A phenylalanine of the target, a Cupin 2 conserved barrel domain protein from the Parcubacteria group, lay where the two binding elements of a 79-residue minibinder met. All structures and binding effects described here were predicted by a model, and none was observed in an experiment.

Target sequence: MKNLLPLVPKQIIKEIEYQSDSIISKVLLQSEKLNLTLFAMAAGQEFSPHTTTREVIVHILEGKGDFMLGDVWHKFGPGDYFYMPEKLLHAIKAKSNFKFLLYLY

Starting binder: HLSVEEKVKTFLFPFVMNFGDVIGEDGMTSEEVAEGLYELIVDFAEENGLDLDDVLKEVDKYDIRYDDENNILHFKELQ

Co-folded model of the target and the binder:
Amino acid sequence: MKNLLPLVPKQIIKEIEYQSDSIISKVLLQSEKLNLTLFAMAAGQEFSPHTTTREVIVHILEGKGDFMLGDVWHKFGPGDYFYMPEKLLHAIKAKSNFKFLLYLY
Amino acid sequence: HLSVEEKVKTFLFPFVMNFGDVIGEDGMTSEEVAEGLYELIVDFAEENGLDLDDVLKEVDKYDIRYDDENNILHFKELQ
């Protein structure tokens, strides 16, 4: 496993770049206890409703995005964070270019 | 009742969202990821009683590529 976590300080939003009409992700850490993945969604990109098998913490780094959590839509911006339990139905809409960090545990 | 399109998203979007779990602690090469995705597609079609060609056509609407040198997954819906 390549561990991309730096031994020196870095700006996390600079570790990933947007691509036109695309969703880009970068796995920063994958271990037995934690998956840390950085996402960059171009404006207008979406994930339609789906579930996951892991507990997740989402931390919004840049831009504006909407998450459906269960059946309720919430608006998020930089600095916001939230929790999703296992098997929560969720969806994502990038309202601008939108970067967030996922902690799966 | 889900369409083939909707059913494909139920496995494909988690594959993208949880990609670290796909490659695991030991990581995977770009070629291994492509092979693993194909195996998932075949398994999904079998488990759901779907025609493999129909599932492949739906997945082919997306460009999914892994850059194992930088640990970057690219995901784009094709026109």

That residue, target F47, touched F13, V16 and M17 on the binder's first helix and F75 on its second strand. The strand paired with the target's backbone at I23, S25 and V27, while binder D21 formed a salt bridge with target R54.

If F75Y was introduced into the binder's second strand, binding was predicted to stay about the same. Tyrosine kept the backbone hydrogen bond and packing with target I23 but lost contact with F47, apparently at little cost. The starting design remained the running best.

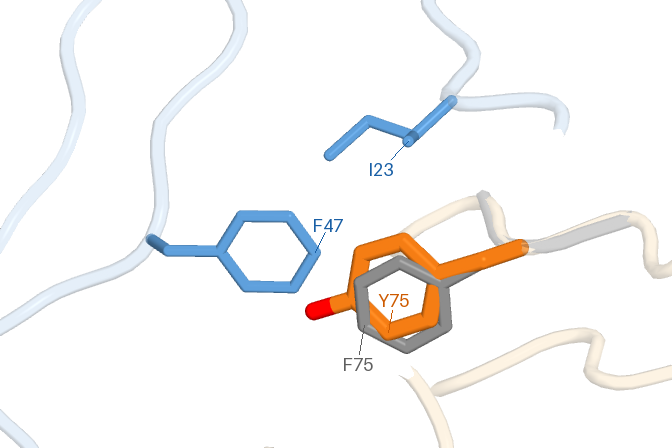
F75Y beside target I23 and F47, with the old side chain gray, the new one orange and target residues blue. The close-ups each come from a single predicted structure, whose polar contacts are dashed; the discussion ignores those that don't recur across predictions.

Introducing G20P into the first helix kept the modelled affinity. Proline rested against target V27, Q30 and N35, which glycine had only grazed, while binder D21 traded its hydrogen bond to target Q30 for one to N35. Gains and losses may have cancelled, and the replacement was not retained.

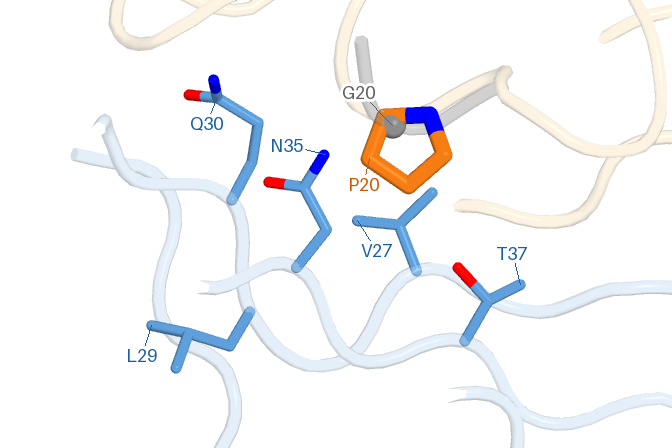
G20P with target V27, Q30 and N35.

The F13R candidate's computed affinity was lower than that of the running best. On the helix, phenylalanine had covered target F47, S48 and H50. Arginine kept F47 and hydrogen-bonded to the backbone of target E46 but left the other two, suggesting that a long, charged chain fitted this surface poorly.

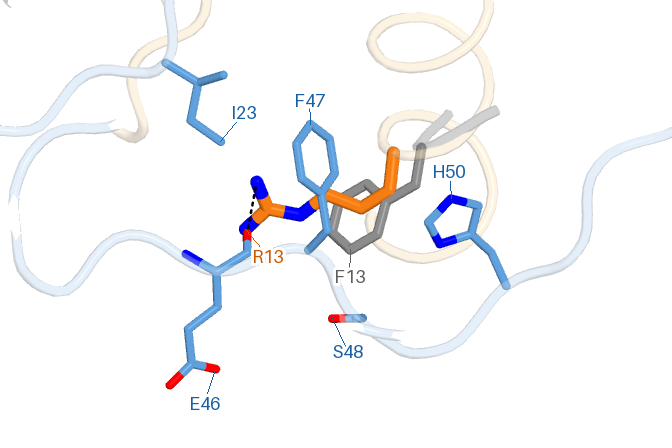
F13R with target E46, F47, S48 and H50.

With E69D made, recognition of the target was predicted to continue essentially unaltered. Neither acid made a lasting target contact from this binder loop, and the replacement was set aside.

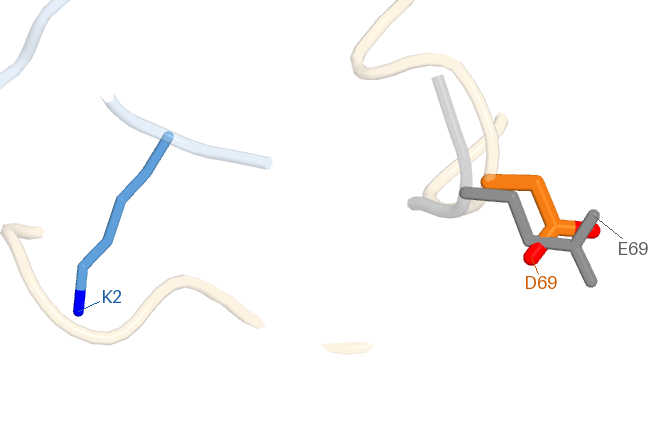
E69D with target K2.

V16M+D68Y was expected to leave binding much as it was. The longer methionine on the helix reached target I23 as well as F47, while loop position 68 stayed clear of the target. The extra packing brought no evident benefit, and neither replacement was kept.

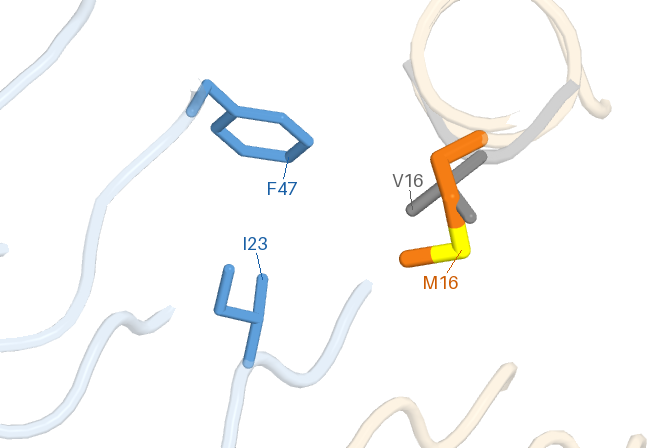
V16M with target I23 and F47.

In the model, M17R appeared to compromise binding severely. Methionine had extended from the helix into a pocket lined by target F39, F47, H50 and I92. Arginine hydrogen-bonded to target H50 and H90 but lost I92, and binder F13, N18 and D21 each gave up a contact. Burying a positive charge in this largely nonpolar space probably cost more than the new bonds returned.

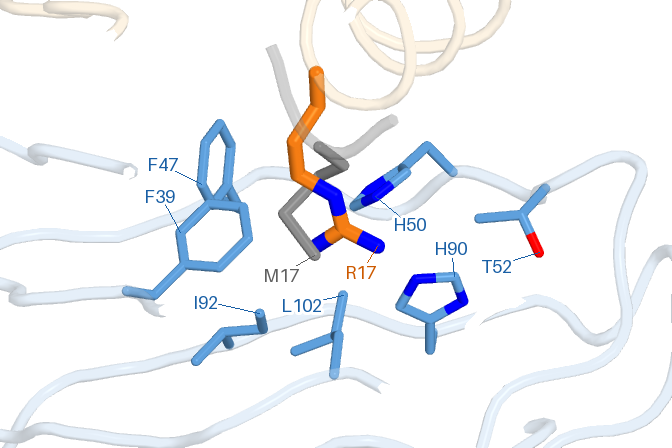
M17R among target F39, F47, H50, H90 and I92.

If K76H was introduced, predicted binding stayed about level. Histidine lay against target D21 from the second strand, as lysine had, so a full positive charge seemed unnecessary there. The running best was unchanged.

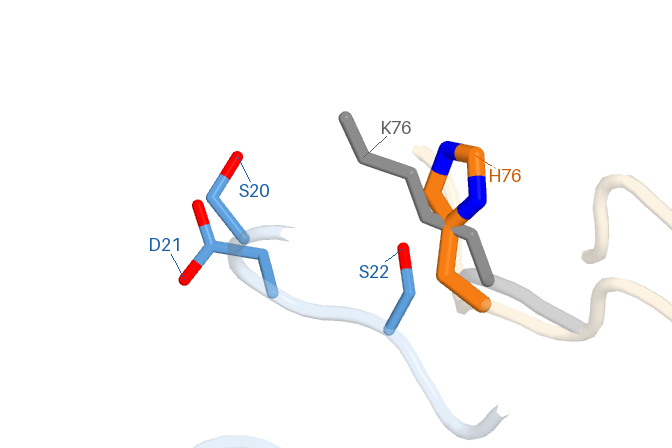
K76H with target S20, D21 and S22.

Introducing D21E+L73E lowered the predicted affinity sharply. On the helix, binder D21 had bonded to target Q30 and R54, and on the strand L73 had paired with the backbone of target S25. The candidate could not be placed reliably on the target, so no new contacts explained the loss, and neither replacement could be blamed alone.

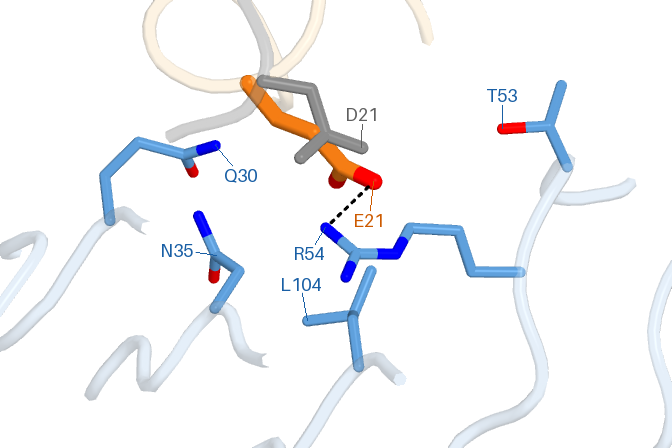
D21E with target Q30, N35 and R54.

The modelled affinity of F75I+K76D fell below that of the running best. Isoleucine preserved the strand's backbone bond to target I23 but lost the ring's packing against I23 and F47. Aspartate exchanged contact with target D21 for a hydrogen bond to S22. Either the missing ring or an acid placed near target D21 could have been responsible.

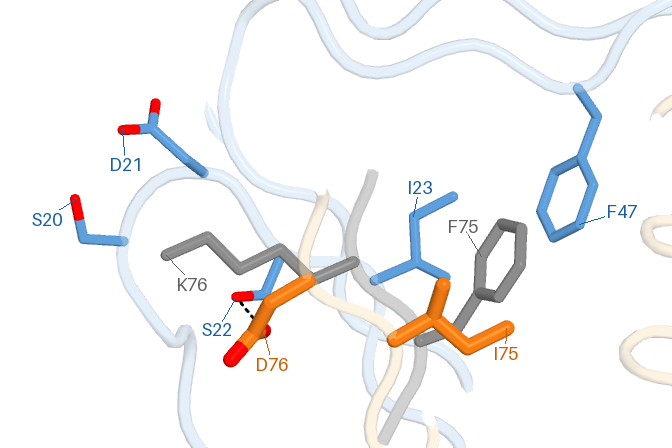
F75I+K76D with target D21, S22, I23 and F47.

With E69D+F75Y in place, computed recognition remained about the same. As when each was tried singly, the loop aspartate had no steady partner and the tyrosine held target I23 without F47. The pair was not carried forward.

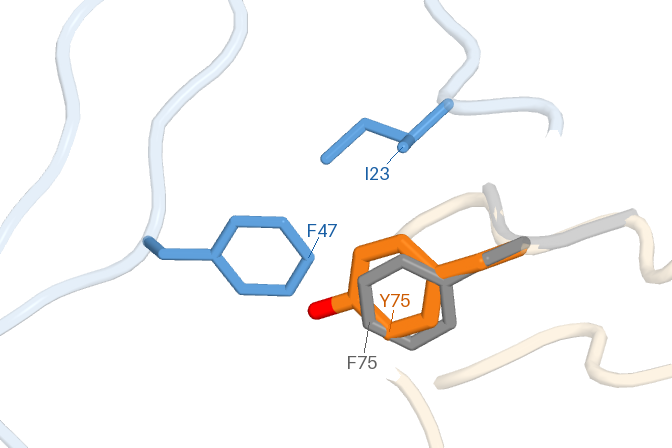
F75Y with target I23 and F47.

E25M+L73Y was expected to weaken binding. In a binder loop, methionine removed a like-charge pairing with target E32, but also gave up a hydrogen bond to that residue's backbone and packing against S31. On the strand, tyrosine added contact with target V27, while binder N71 lost its backbone bond to V27 and binder I72 left target K26. A loosened loop or disturbed strand pairing could each account for the result.

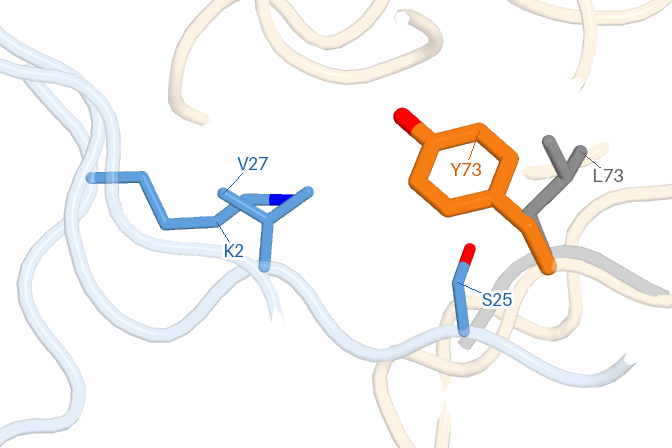
L73Y with target K2, S25 and V27.

By prediction, N18L appeared neutral. Leucine on the helix kept contact with target L104 and added T52 and R54, but the broader packing did not translate into an advantage, and asparagine stayed.

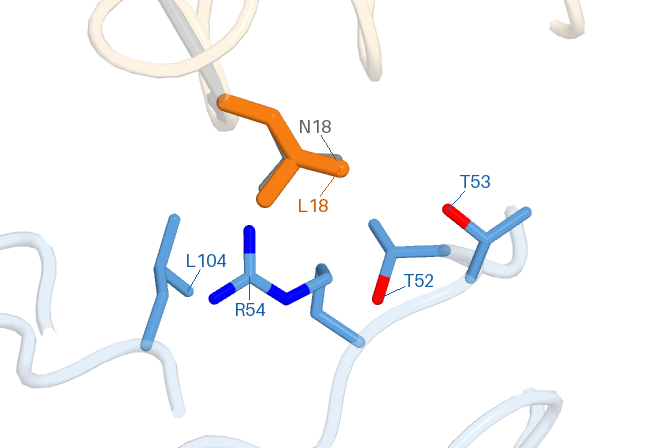
N18L with target T52, R54 and L104.

If M17Q+E77R was introduced, binding was modelled as about the same, and the starting design stood. Glutamine replaced methionine's pocket contacts with packing against target L102 and hydrogen bonds to H50 and H90, while strand position 77 had no stable contact before or after. Arginine at 17 had bonded to the same histidines, which suggested that its charge or length, more than polarity, had been the problem.

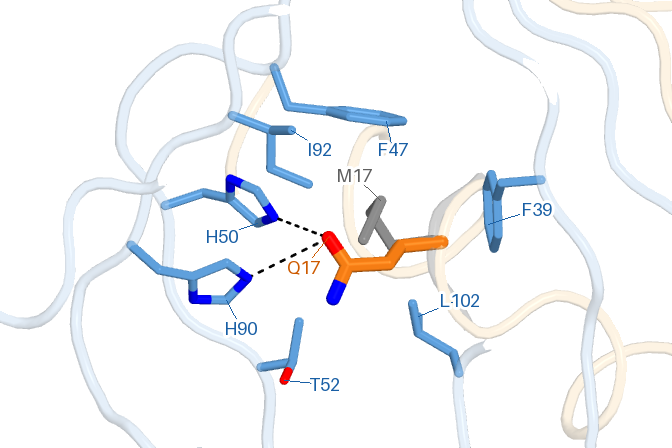
M17Q with target H50, H90 and L102.

Introducing P14E+M17F into the helix raised the predicted affinity, and this candidate became the running best. Phenylalanine retained target F47, H50 and I92, lost F39, and reached M84, H90 and L102. Glutamate lay against target H50 and hydrogen-bonded to T51, both of which proline had only brushed. A fuller pocket and a helix freed of proline were both plausible causes, but neither replacement was tested alone.

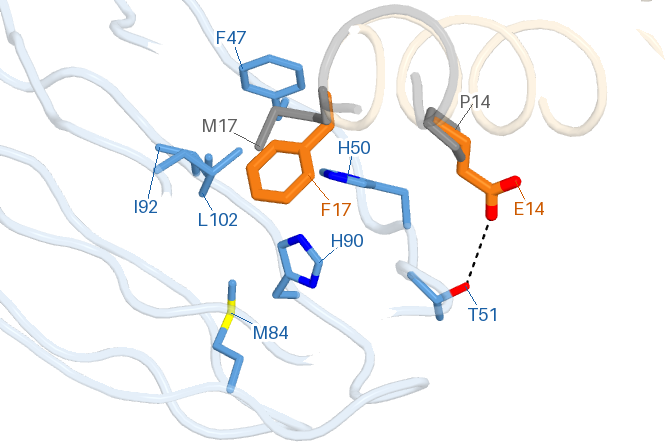
P14E+M17F with target F47, H50, T51, M84, H90, I92 and L102.

The computed affinity of T10A+N71M roughly matched that of the new running best, and the pair was dropped. Helix position 10 barely reached target P49 and H50 with either side chain. On the strand, methionine added target K2 and V27 to the contact with L4 and made a backbone bond to V27, perhaps offset by binder E14 and I72 losing contacts.

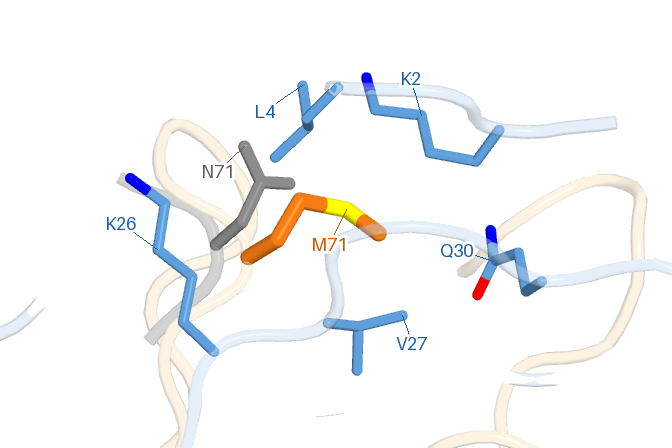
N71M with target K2, L4 and V27.

With F13I+Y66F made, recognition was predicted to change little, and neither was adopted. Isoleucine held target F47 and exchanged E46 and S48 for H50, while position 66 on the first strand stayed off the interface. An aromatic ring at 13 therefore seemed dispensable.

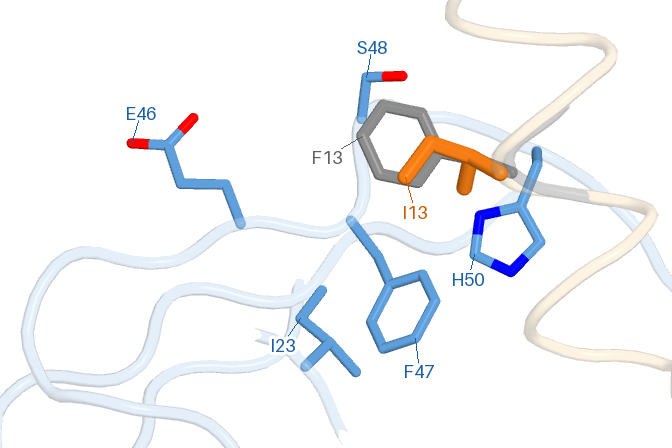
F13I with target E46, F47, S48 and H50.

G20T was expected to leave binding about as it was. Threonine packed against target V27 and N35 and hydrogen-bonded to the latter, but binder N18, E25 and I72 each lost a contact. As with proline, filling this space seemed only to redistribute interactions, and glycine remained.

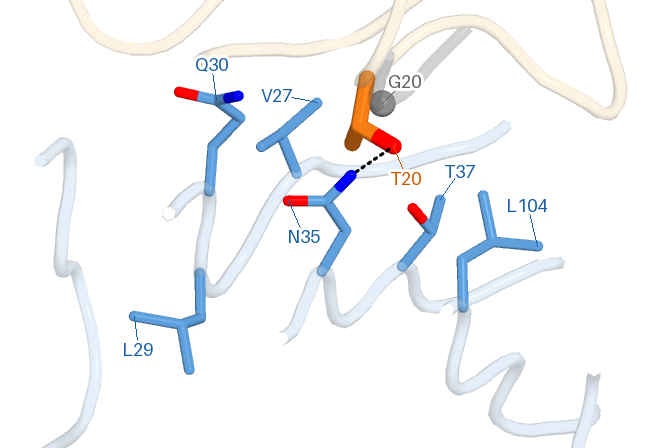
G20T with target V27, Q30 and N35.

In the model, F13H appeared to boost binding, and it joined the running best. Histidine lost contact with target E46 but still lay against F47 and S48, and it hydrogen-bonded to both the backbone and side chain of S48. Binder T10 gained a bond to that serine too. A compact ring able to both pack and form hydrogen bonds probably suited this partly polar surface.

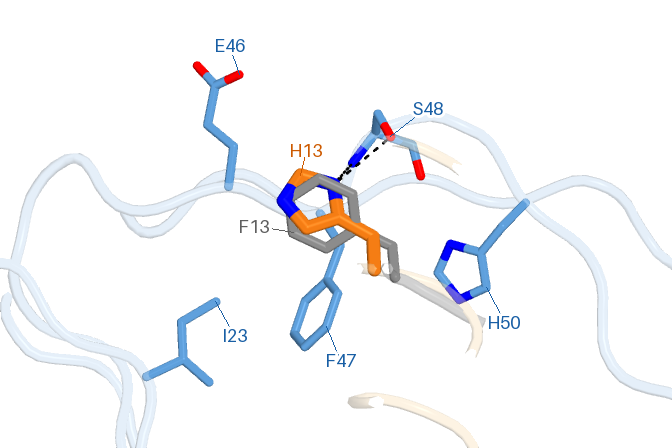
F13H with target E46, F47 and S48.

If V16Y+D68Y was introduced, binding was predicted to weaken greatly. Valine had touched only target F47, whereas Y16 also packed against I23, S25 and F39 and hydrogen-bonded to I23 and S25. Binder Y68 merely grazed target K2. These gains did not explain the loss, though the bulky Y16 may have crowded the target backbone that paired with the binder's strand. The earlier tolerance of D68Y alongside V16M pointed toward Y16 without isolating it.

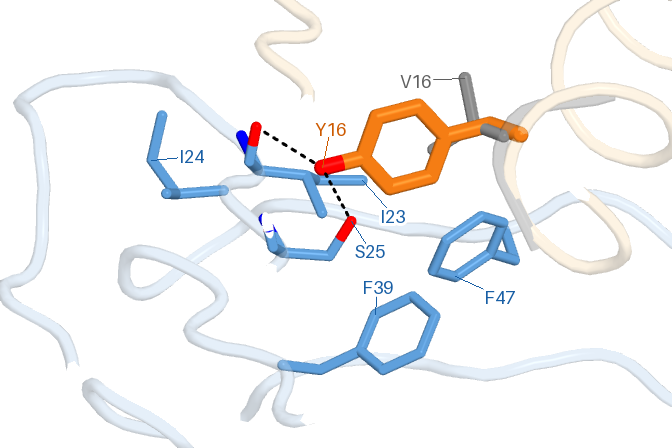
V16Y with target I23, S25, F39 and F47.

The best design overall carried F13H+P14E+M17F. It was predicted to bind far better than the starting design, and its interface was modelled with confidence.

Final binder: HLSVEEKVKTFLHEFVFNFGDVIGEDGMTSEEVAEGLYELIVDFAEENGLDLDDVLKEVDKYDIRYDDENNILHFKELQ

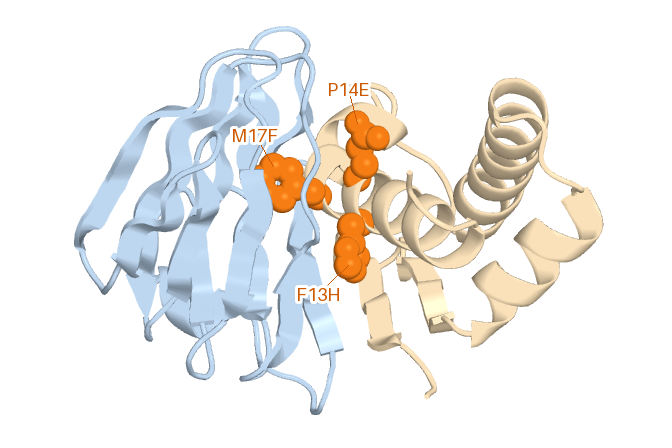
The final complex, with the target pale blue, the binder pale orange and the side chains of F13H+P14E+M17F as orange spheres.

The predictions favored a helix seated over target F47 and the neighboring pocket, together with a strand paired to target I23, S25 and V27. On the binder's helix, they preferred histidine at 13 to engage target S48, and phenylalanine at 17 in the pocket, accompanied by glutamate at 14. A modest hydrophobic side chain sufficed at 16. The best design also kept binder D21 against target R54, binder E25 bonded to the backbone of target E32, and an aromatic ring at 75 against target I23. Added packing at binder positions 18, 20 and 71 earned no clear gain.

The predictions disfavored arginine at binder position 13 and especially at 17. They also went against D21E+L73E, F75I+K76D, E25M+L73Y and V16Y+D68Y, although the share of each replacement in those pairs remained unresolved.